Designing a nanobody against ribosomal protein bS16

The target is the bacterial small ribosomal subunit protein bS16.

Target sequence: MLATKIRLKRIGRRNRPFYRMVVMDSRSRRDGAAIEELGWYNPIDLDHSFSLKEERILHWLKDGAQTTEAAHKLLRRAGLAHRWHLIKQGLSENQVEKEMQKWKLNRDEVIQSRSVKKQKLDGEDNKDKKEKTDVPSEEEE

Starting nanobody, numbered sequentially along the chain: QLQLVESGGGLVQAGGSMRLSCAASRNIIDFLLGWHRQAPGKQRELVAKIFGDFPNYADSVKGRFTISRDNTKNTVYLQMNSLKVEDTAVYYCAAYNPLSGEDYWGQGTQVTVSS

Modelled complex:
């Protein structure tokens, strides 16, 4: 089997980052061709939005794909790292869904707390753009 | 220059459905496409966006709204189901090209959901 790696590939301008999540051969250079696109991530909008194809990512993880630290952080934010951890433990689908519901409730509380804090900071100091760094920039290779 | 023209808005009863269209004046294949809305007295908010075949939705519309695109017609759609009075707003189409940094907005279309 090919050794594969899941990573974030930057496609935005220098001051406006935008990422594709891709799977590629682990020996390929970072500008090499992706085997498959798995989603995208926009770190500069207010919501730090992303879209990931869970079923495809799980397929590649099950197939032995490694993840870079940057990609793994996004998978953690999306809950997919947690889901994969539960699957590797051998939990049934019902057990996984129960645990994912617990994770989603806790994640909603964290997201709400960050949103309230950000609104408060923006209201108090409106002259500086604030960069959020809880998802890594392009640092690989 | 990219021009975006929304259509399909209007009046609809709560629980009803409506589809918005946004026609682009040129190819949109490399764009992050989206719909935003602004209710009276409120700030503009994201509704849905799509890059490639990968959509993203605001929590308030998940399961009810579907964004899609037809690159051969240079058009992006927002299918809105199970509409609520709270969905009443002006809906704006937006397009952002992350490779070039281009960012474009339509003029908006009114959606009014009556109880």
């Amino acid at each position: 089997m090919l050794a594969t790696k899941i990573r974030l590939k930057r496609i935005g301008r220098r001051n406006r980052p935008f990422y594709r999540m891709v799977v590629m051969d682990s020996r390929s250079r970072r500008d090499g061709a992706a085997i498959e696109e798995l989603g995208w991530y926009n770190p500069i909008d207010l919501d730090h939005s992303f879209s990931l194809k869970e079923e495809r990512i799980l397929h590649w993880l099950k197939d032995g794909a490694q993840t870079t630290e940057a990609a793994h952080k996004l998978l953690r934010r999306a809950g997919l790292a947690h889901r994969w951890h539960l699957i590797k433990q051998g939990l049934s689908e019902n057990q996984v869904e129960k645990e994912m519901q617990k994770w989603k409730l806790n994640r909603d509380e964290v997201i709400q707390s960050r949103s309230v804090k950000k609104q408060k900071l923006d209201g108090e100091d409106n002259k500086d753009k604030k960069e959020k760094t809880d998802v890594p920039s392009e640092e690989e290779e | 220059q990219l021009q975006l023209v929304e259509s399909g808005g209007g009046l609809v009863q709560a629980g009803g459905s409506m589809r918005l269209s946004c026609a682009a004046s040129r190819n949109i294949i490399d764009f992050l496409l989206g719909w935003h809305r602004q209710a009276p007295g409120k700030q503009r908010e994201l509704v849905a966006k799509i890059f490639g075949d990968f959509p993203n939705y605001a929590d308030s519309v998940k399961g009810r709204f579907t964004i899609s695109r037809d690159n051969t017609k240079n058009t992006v759609y927002l299918q809105m189901n199970s509409l609520k009075v709270e969905d009443t707003a002006v809906y704006y189409c937006a397009a952002y090209n992350p490779l070039s940094g281009e960012d474009y907005w339509g003029q908006g279309t009114q959606v009014t959901v009556s109880s």

All structures and binding effects described here are computed, and only experiments could confirm them.

Problem: The starting nanobody is the first template, the design against which a mutation is judged. Its Ser100, in the CDR3 loop, makes a backbone hydrogen bond to target Arg13. What does S100E do?

Solution: Predicted affinity falls, and the template stays. Glu100 only grazes Arg13, although binder Leu32 gains contact with target Phe18 and binder Asp103 forms a salt bridge with target Arg16. The lost hydrogen bond may outweigh these gains.

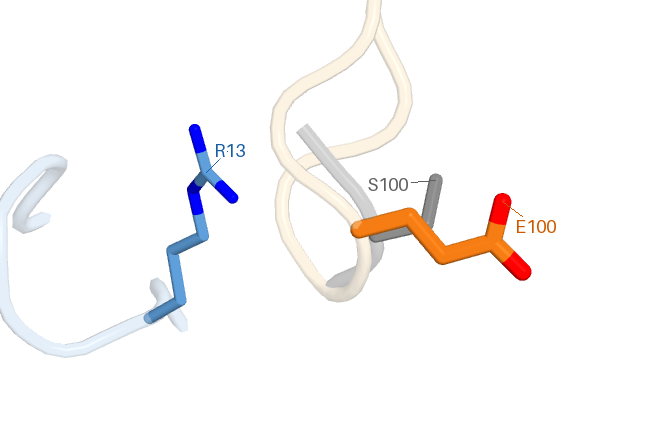
S100E beside target Arg13, with the old side chain in gray, the new one in orange and target residues in blue. These views use one predicted model apiece and draw its polar contacts as dashes; the discussion ignores those that don't recur across predictions.

Problem: Binder Leu32 in CDR1 and Asn56 in CDR2 both rest against target Trp40, and Asn56 also hydrogen-bonds to the backbone of target Phe50. How does L32F/N56T fare?

Solution: The variant is a far poorer predicted binder and is set aside. It cannot be placed reliably on the target, and this step alone cannot tell which mutation is responsible.

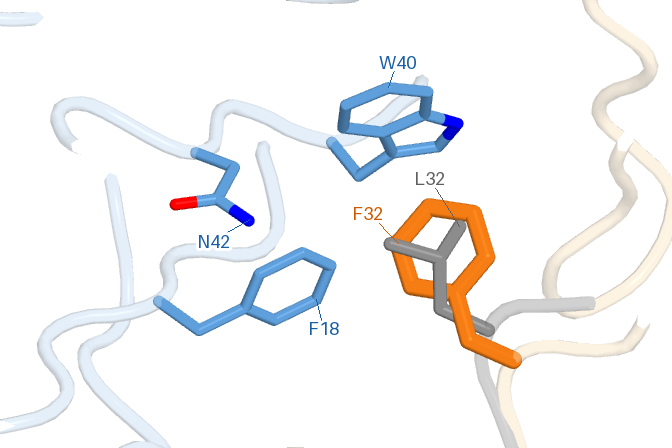
L32F with target Phe18, Trp40 and Asn42.

Problem: Gly101 in the binder's CDR3 only brushes target Arg13. What happens when G101E puts a negative charge there?

Solution: Predicted affinity falls sharply, so Gly101 stays. No dependable binding pose emerges. The loop may need glycine's flexibility or small size more than a charge to complement arginine.

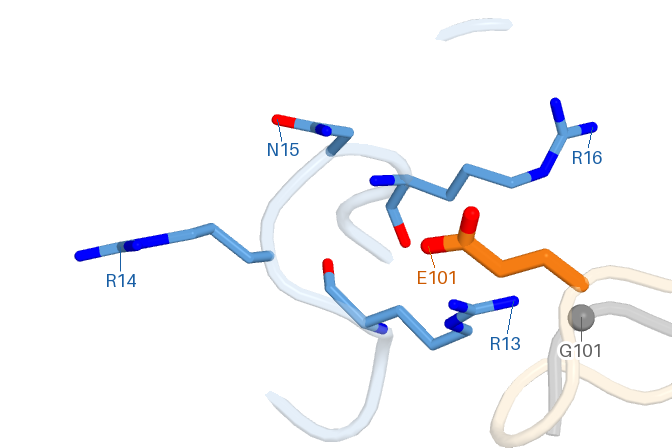
G101E laid onto the template's pose, with target Arg13, Arg14, Asn15 and Arg16.

Problem: What does L32F do alone, replacing the binder leucine that touches target Trp40 with an aromatic residue?

Solution: The variant is predicted to bind far worse and is dropped. Its placement is again uncertain, so L32F is damaging even without N56T. A rigid ring is probably too bulky for this space.

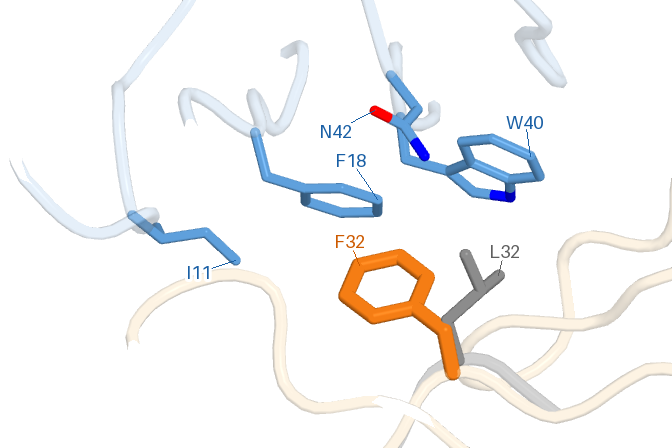
L32F laid onto the template's pose, with target Ile11, Phe18, Trp40 and Asn42.

Problem: Phe51 in the binder's CDR2 nestles among target Ile11, Phe18, Arg20 and Trp40. What comes of adding a hydroxyl with F51Y?

Solution: The modelled interface improves, and this variant becomes the template. Tyr51 keeps Phe18 and Trp40 but loses the other contacts in this model, and binder Pro98 loses its backbone hydrogen bond with target Arg13. The aromatic packing survives, but the contacts do not explain the gain.

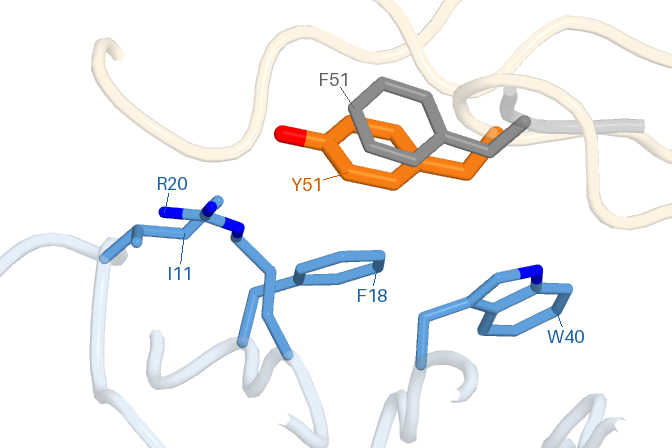
F51Y among target Ile11, Phe18, Arg20 and Trp40.

Problem: Binder Asn56 touches target Trp40 and hydrogen-bonds to the backbone of target Phe50. How does N56L, similar in size but nonpolar, compare?

Solution: Predicted affinity rises, and N56L joins F51Y in the template. Leu56 lies against target Trp40 and Ser49 without the hydrogen bond, while binder Tyr96 loses its packing against target Arg16. Hydrophobic contact with the tryptophan ring is probably worth more here than the polar bond.

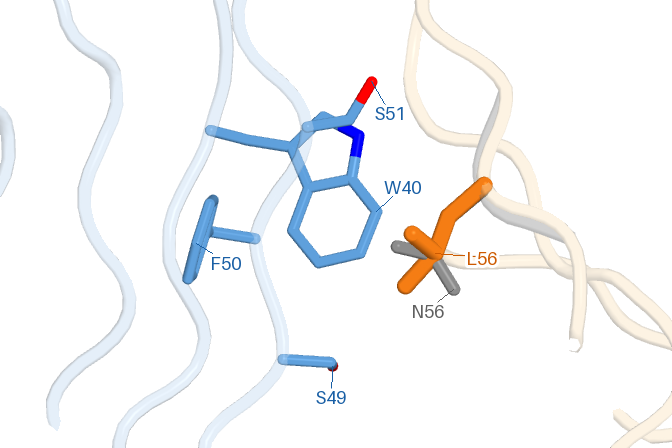
N56L with target Trp40, Ser49, Phe50 and Ser51.

Problem: In the current template, binder Tyr51 contacts target Phe18, Arg20 and Trp40. What if Y51S keeps a hydroxyl but removes the ring?

Solution: The result is a much poorer predicted binder, so Tyr51 is retained. No trustworthy pose is found. Since phenylalanine and tyrosine both support an interface, the ring seems to supply packing that serine cannot.

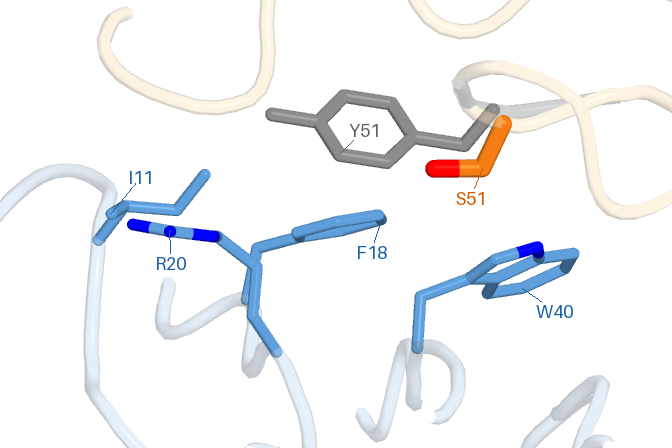
Y51S laid onto the template's pose, with target Ile11, Phe18, Arg20 and Trp40.

Problem: Pro98 in the binder's CDR3 sits against target Ile11 and Phe18. What is the effect of P98I?

Solution: Predicted affinity is about the same, and the template keeps proline. Ile98 touches the same residues, suggesting that this hydrophobic patch accepts other nonpolar shapes.

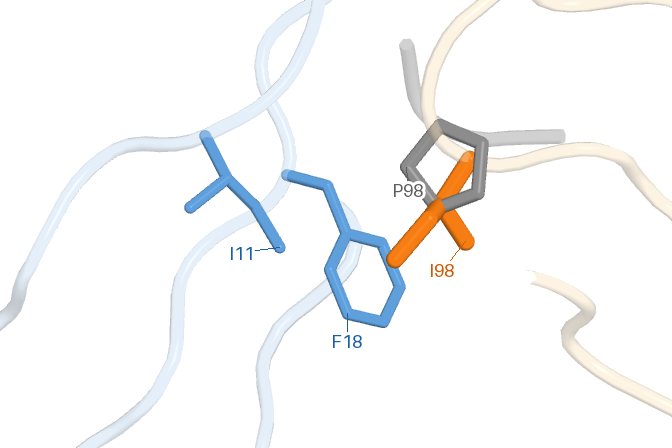
P98I beside target Ile11 and Phe18.

Problem: Lys49 in the binder's CDR2 lies along target Trp40, forms a salt bridge with target Asp45 and hydrogen-bonds to target Ser49. What follows from K49H?

Solution: The modelled interface deteriorates badly, and lysine stays. His49 keeps only the Trp40 contact, while binder Tyr96 regains packing against target Arg16. Shorter, stiffer and mostly neutral, histidine loses both polar links, and its ring may also fit awkwardly.

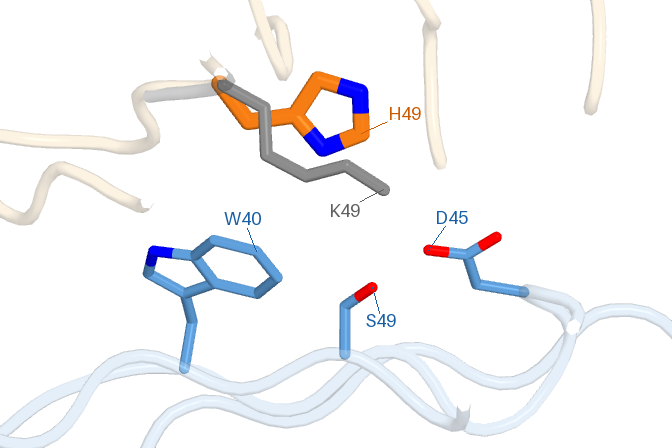
K49H with target Trp40, Asp45 and Ser49.

Problem: Phe54 in the binder's CDR2 spans the target strand residues Glu37, Leu38, Gly39 and Trp40, touches target Lys53, and makes a backbone hydrogen bond to Trp40. How does F54H perform?

Solution: It is predicted to bind worse and is not kept. His54 loses Glu37 but holds the other contacts and the backbone bond. A more polar ring may be less suited to covering this strand.

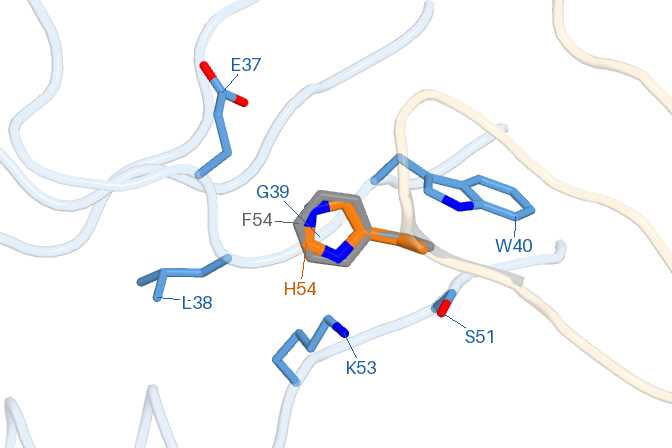
F54H with target Glu37, Leu38, Gly39, Trp40, Ser51 and Lys53.

Problem: K49L puts a nonpolar side chain where binder Lys49 meets target Trp40, Asp45 and Ser49. Where does that leave the design?

Solution: Predicted binding is essentially level, and the template is unchanged. Like histidine, Leu49 contacts only Trp40, so the missing polar links cannot by themselves explain K49H. Leucine may make up for them through better hydrophobic packing.

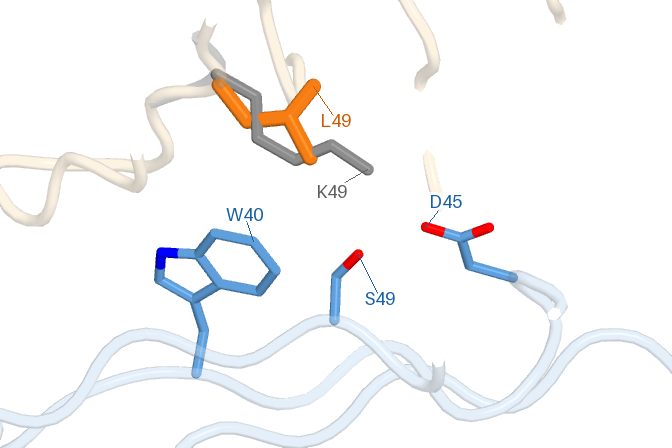
K49L with target Trp40, Asp45 and Ser49.

Problem: Binder Phe54 covers the target from Glu37 to Trp40, along with Lys53. What happens when F54V trades its ring for a small branched side chain?

Solution: Predicted affinity hardly moves, so Phe54 remains. Val54 gives up Glu37 and Leu38, picks up target Ser51 and keeps the backbone bond to Trp40, while binder Asp53 gains a salt bridge with target Lys53. These changes may balance, and a ring appears dispensable here.

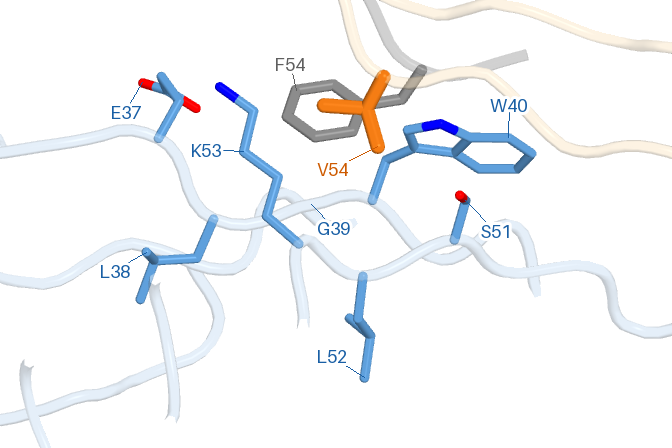
F54V with target Glu37, Leu38, Gly39, Trp40, Ser51, Leu52 and Lys53.

Problem: Binder Lys49 engages target Trp40, Asp45 and Ser49, and binder Leu56 shares the Trp40 and Ser49 contacts. What does K49M/L56I do?

Solution: The pair makes a poorer predicted binder and is discarded. Met49 only skims lysine's former partners, and Ile56 touches target Trp40 and Ser51. Weaker contact at binder position 49 is a plausible cause, but neither mutation is tested alone.

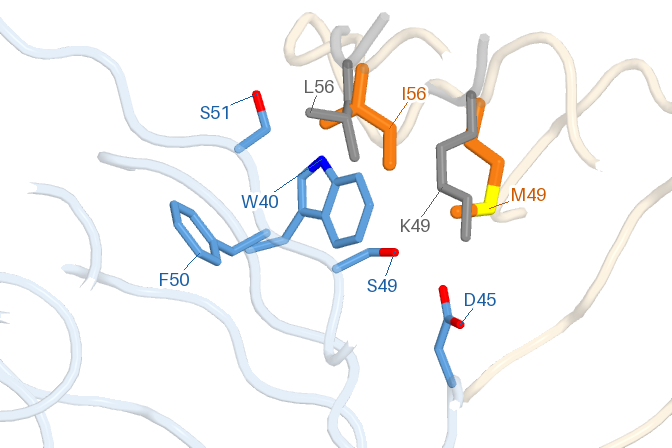
K49M/L56I with target Trp40, Asp45, Ser49, Phe50 and Ser51.

Problem: How does K49T fare, with a short polar residue replacing the binder lysine that reaches target Trp40, Asp45 and Ser49?

Solution: Predicted affinity falls, leaving the template as it is. Thr49 retains only Trp40, and binder Tyr96 again settles against target Arg16. Threonine probably offers neither lysine's reach and charge nor leucine's hydrophobic surface.

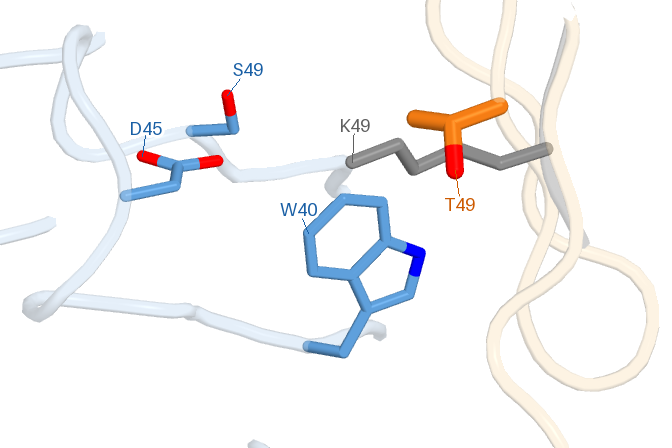
K49T with target Trp40, Asp45 and Ser49.

Problem: Binder Phe54 lies across target Glu37 to Trp40 and Lys53, while binder Pro98 meets target Ile11 and Phe18. What results from F54I/P98V?

Solution: This variant is predicted to bind better and becomes the template. Ile54 contacts target Gly39, Trp40, Ser51 and Lys53 and preserves the backbone bond to Trp40, while Val98 keeps proline's partners. The branched nonpolar side chains may fit more snugly, but the step does not separate their contributions.

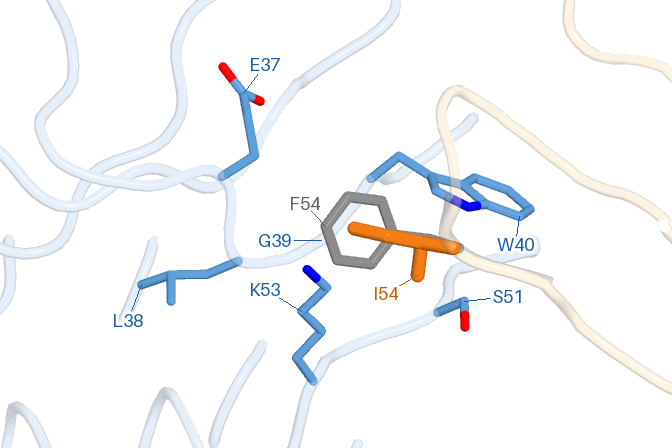
F54I with target Glu37, Leu38, Gly39, Trp40, Ser51 and Lys53.

The best design of the series carries F51Y/F54I/N56L/P98V. It is a far better predicted binder than the starting nanobody, and its interface is modelled with confidence.

Final sequence: QLQLVESGGGLVQAGGSMRLSCAASRNIIDFLLGWHRQAPGKQRELVAKIYGDIPLYADSVKGRFTISRDNTKNTVYLQMNSLKVEDTAVYYCAAYNVLSGEDYWGQGTQVTVSS

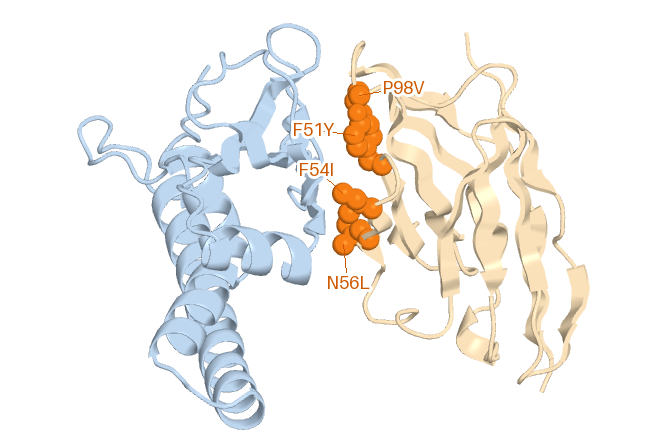
The final complex, with the target in pale blue, the binder in pale orange and side chains that differ from the start as orange spheres.

The predictions favor a binder that surrounds target Trp40 with nonpolar surface from positions 32, 49, 51, 54 and 56. Position 51 calls for an aromatic ring, with tyrosine ahead of phenylalanine, and leucine suits both 32 and 56. Position 54 accepts hydrophobic side chains of different sizes while its backbone bonds to Trp40. At binder position 49, lysine adds polar links to target Asp45 and Ser49, though leucine does about as well.

Around this core, the predictions favor a nonpolar binder residue at 98 against target Ile11 and Phe18. The best design also has backbone hydrogen bonds from its Pro55 and Leu99 to target Ser51 and Arg13, respectively, and a salt bridge from its Asp53 to target Lys53.

In the binder, the predictions argue against phenylalanine at 32, serine at 51, histidine or threonine at 49, and histidine at 54. They also disfavor glutamate at 100 or 101, even with a target arginine close by.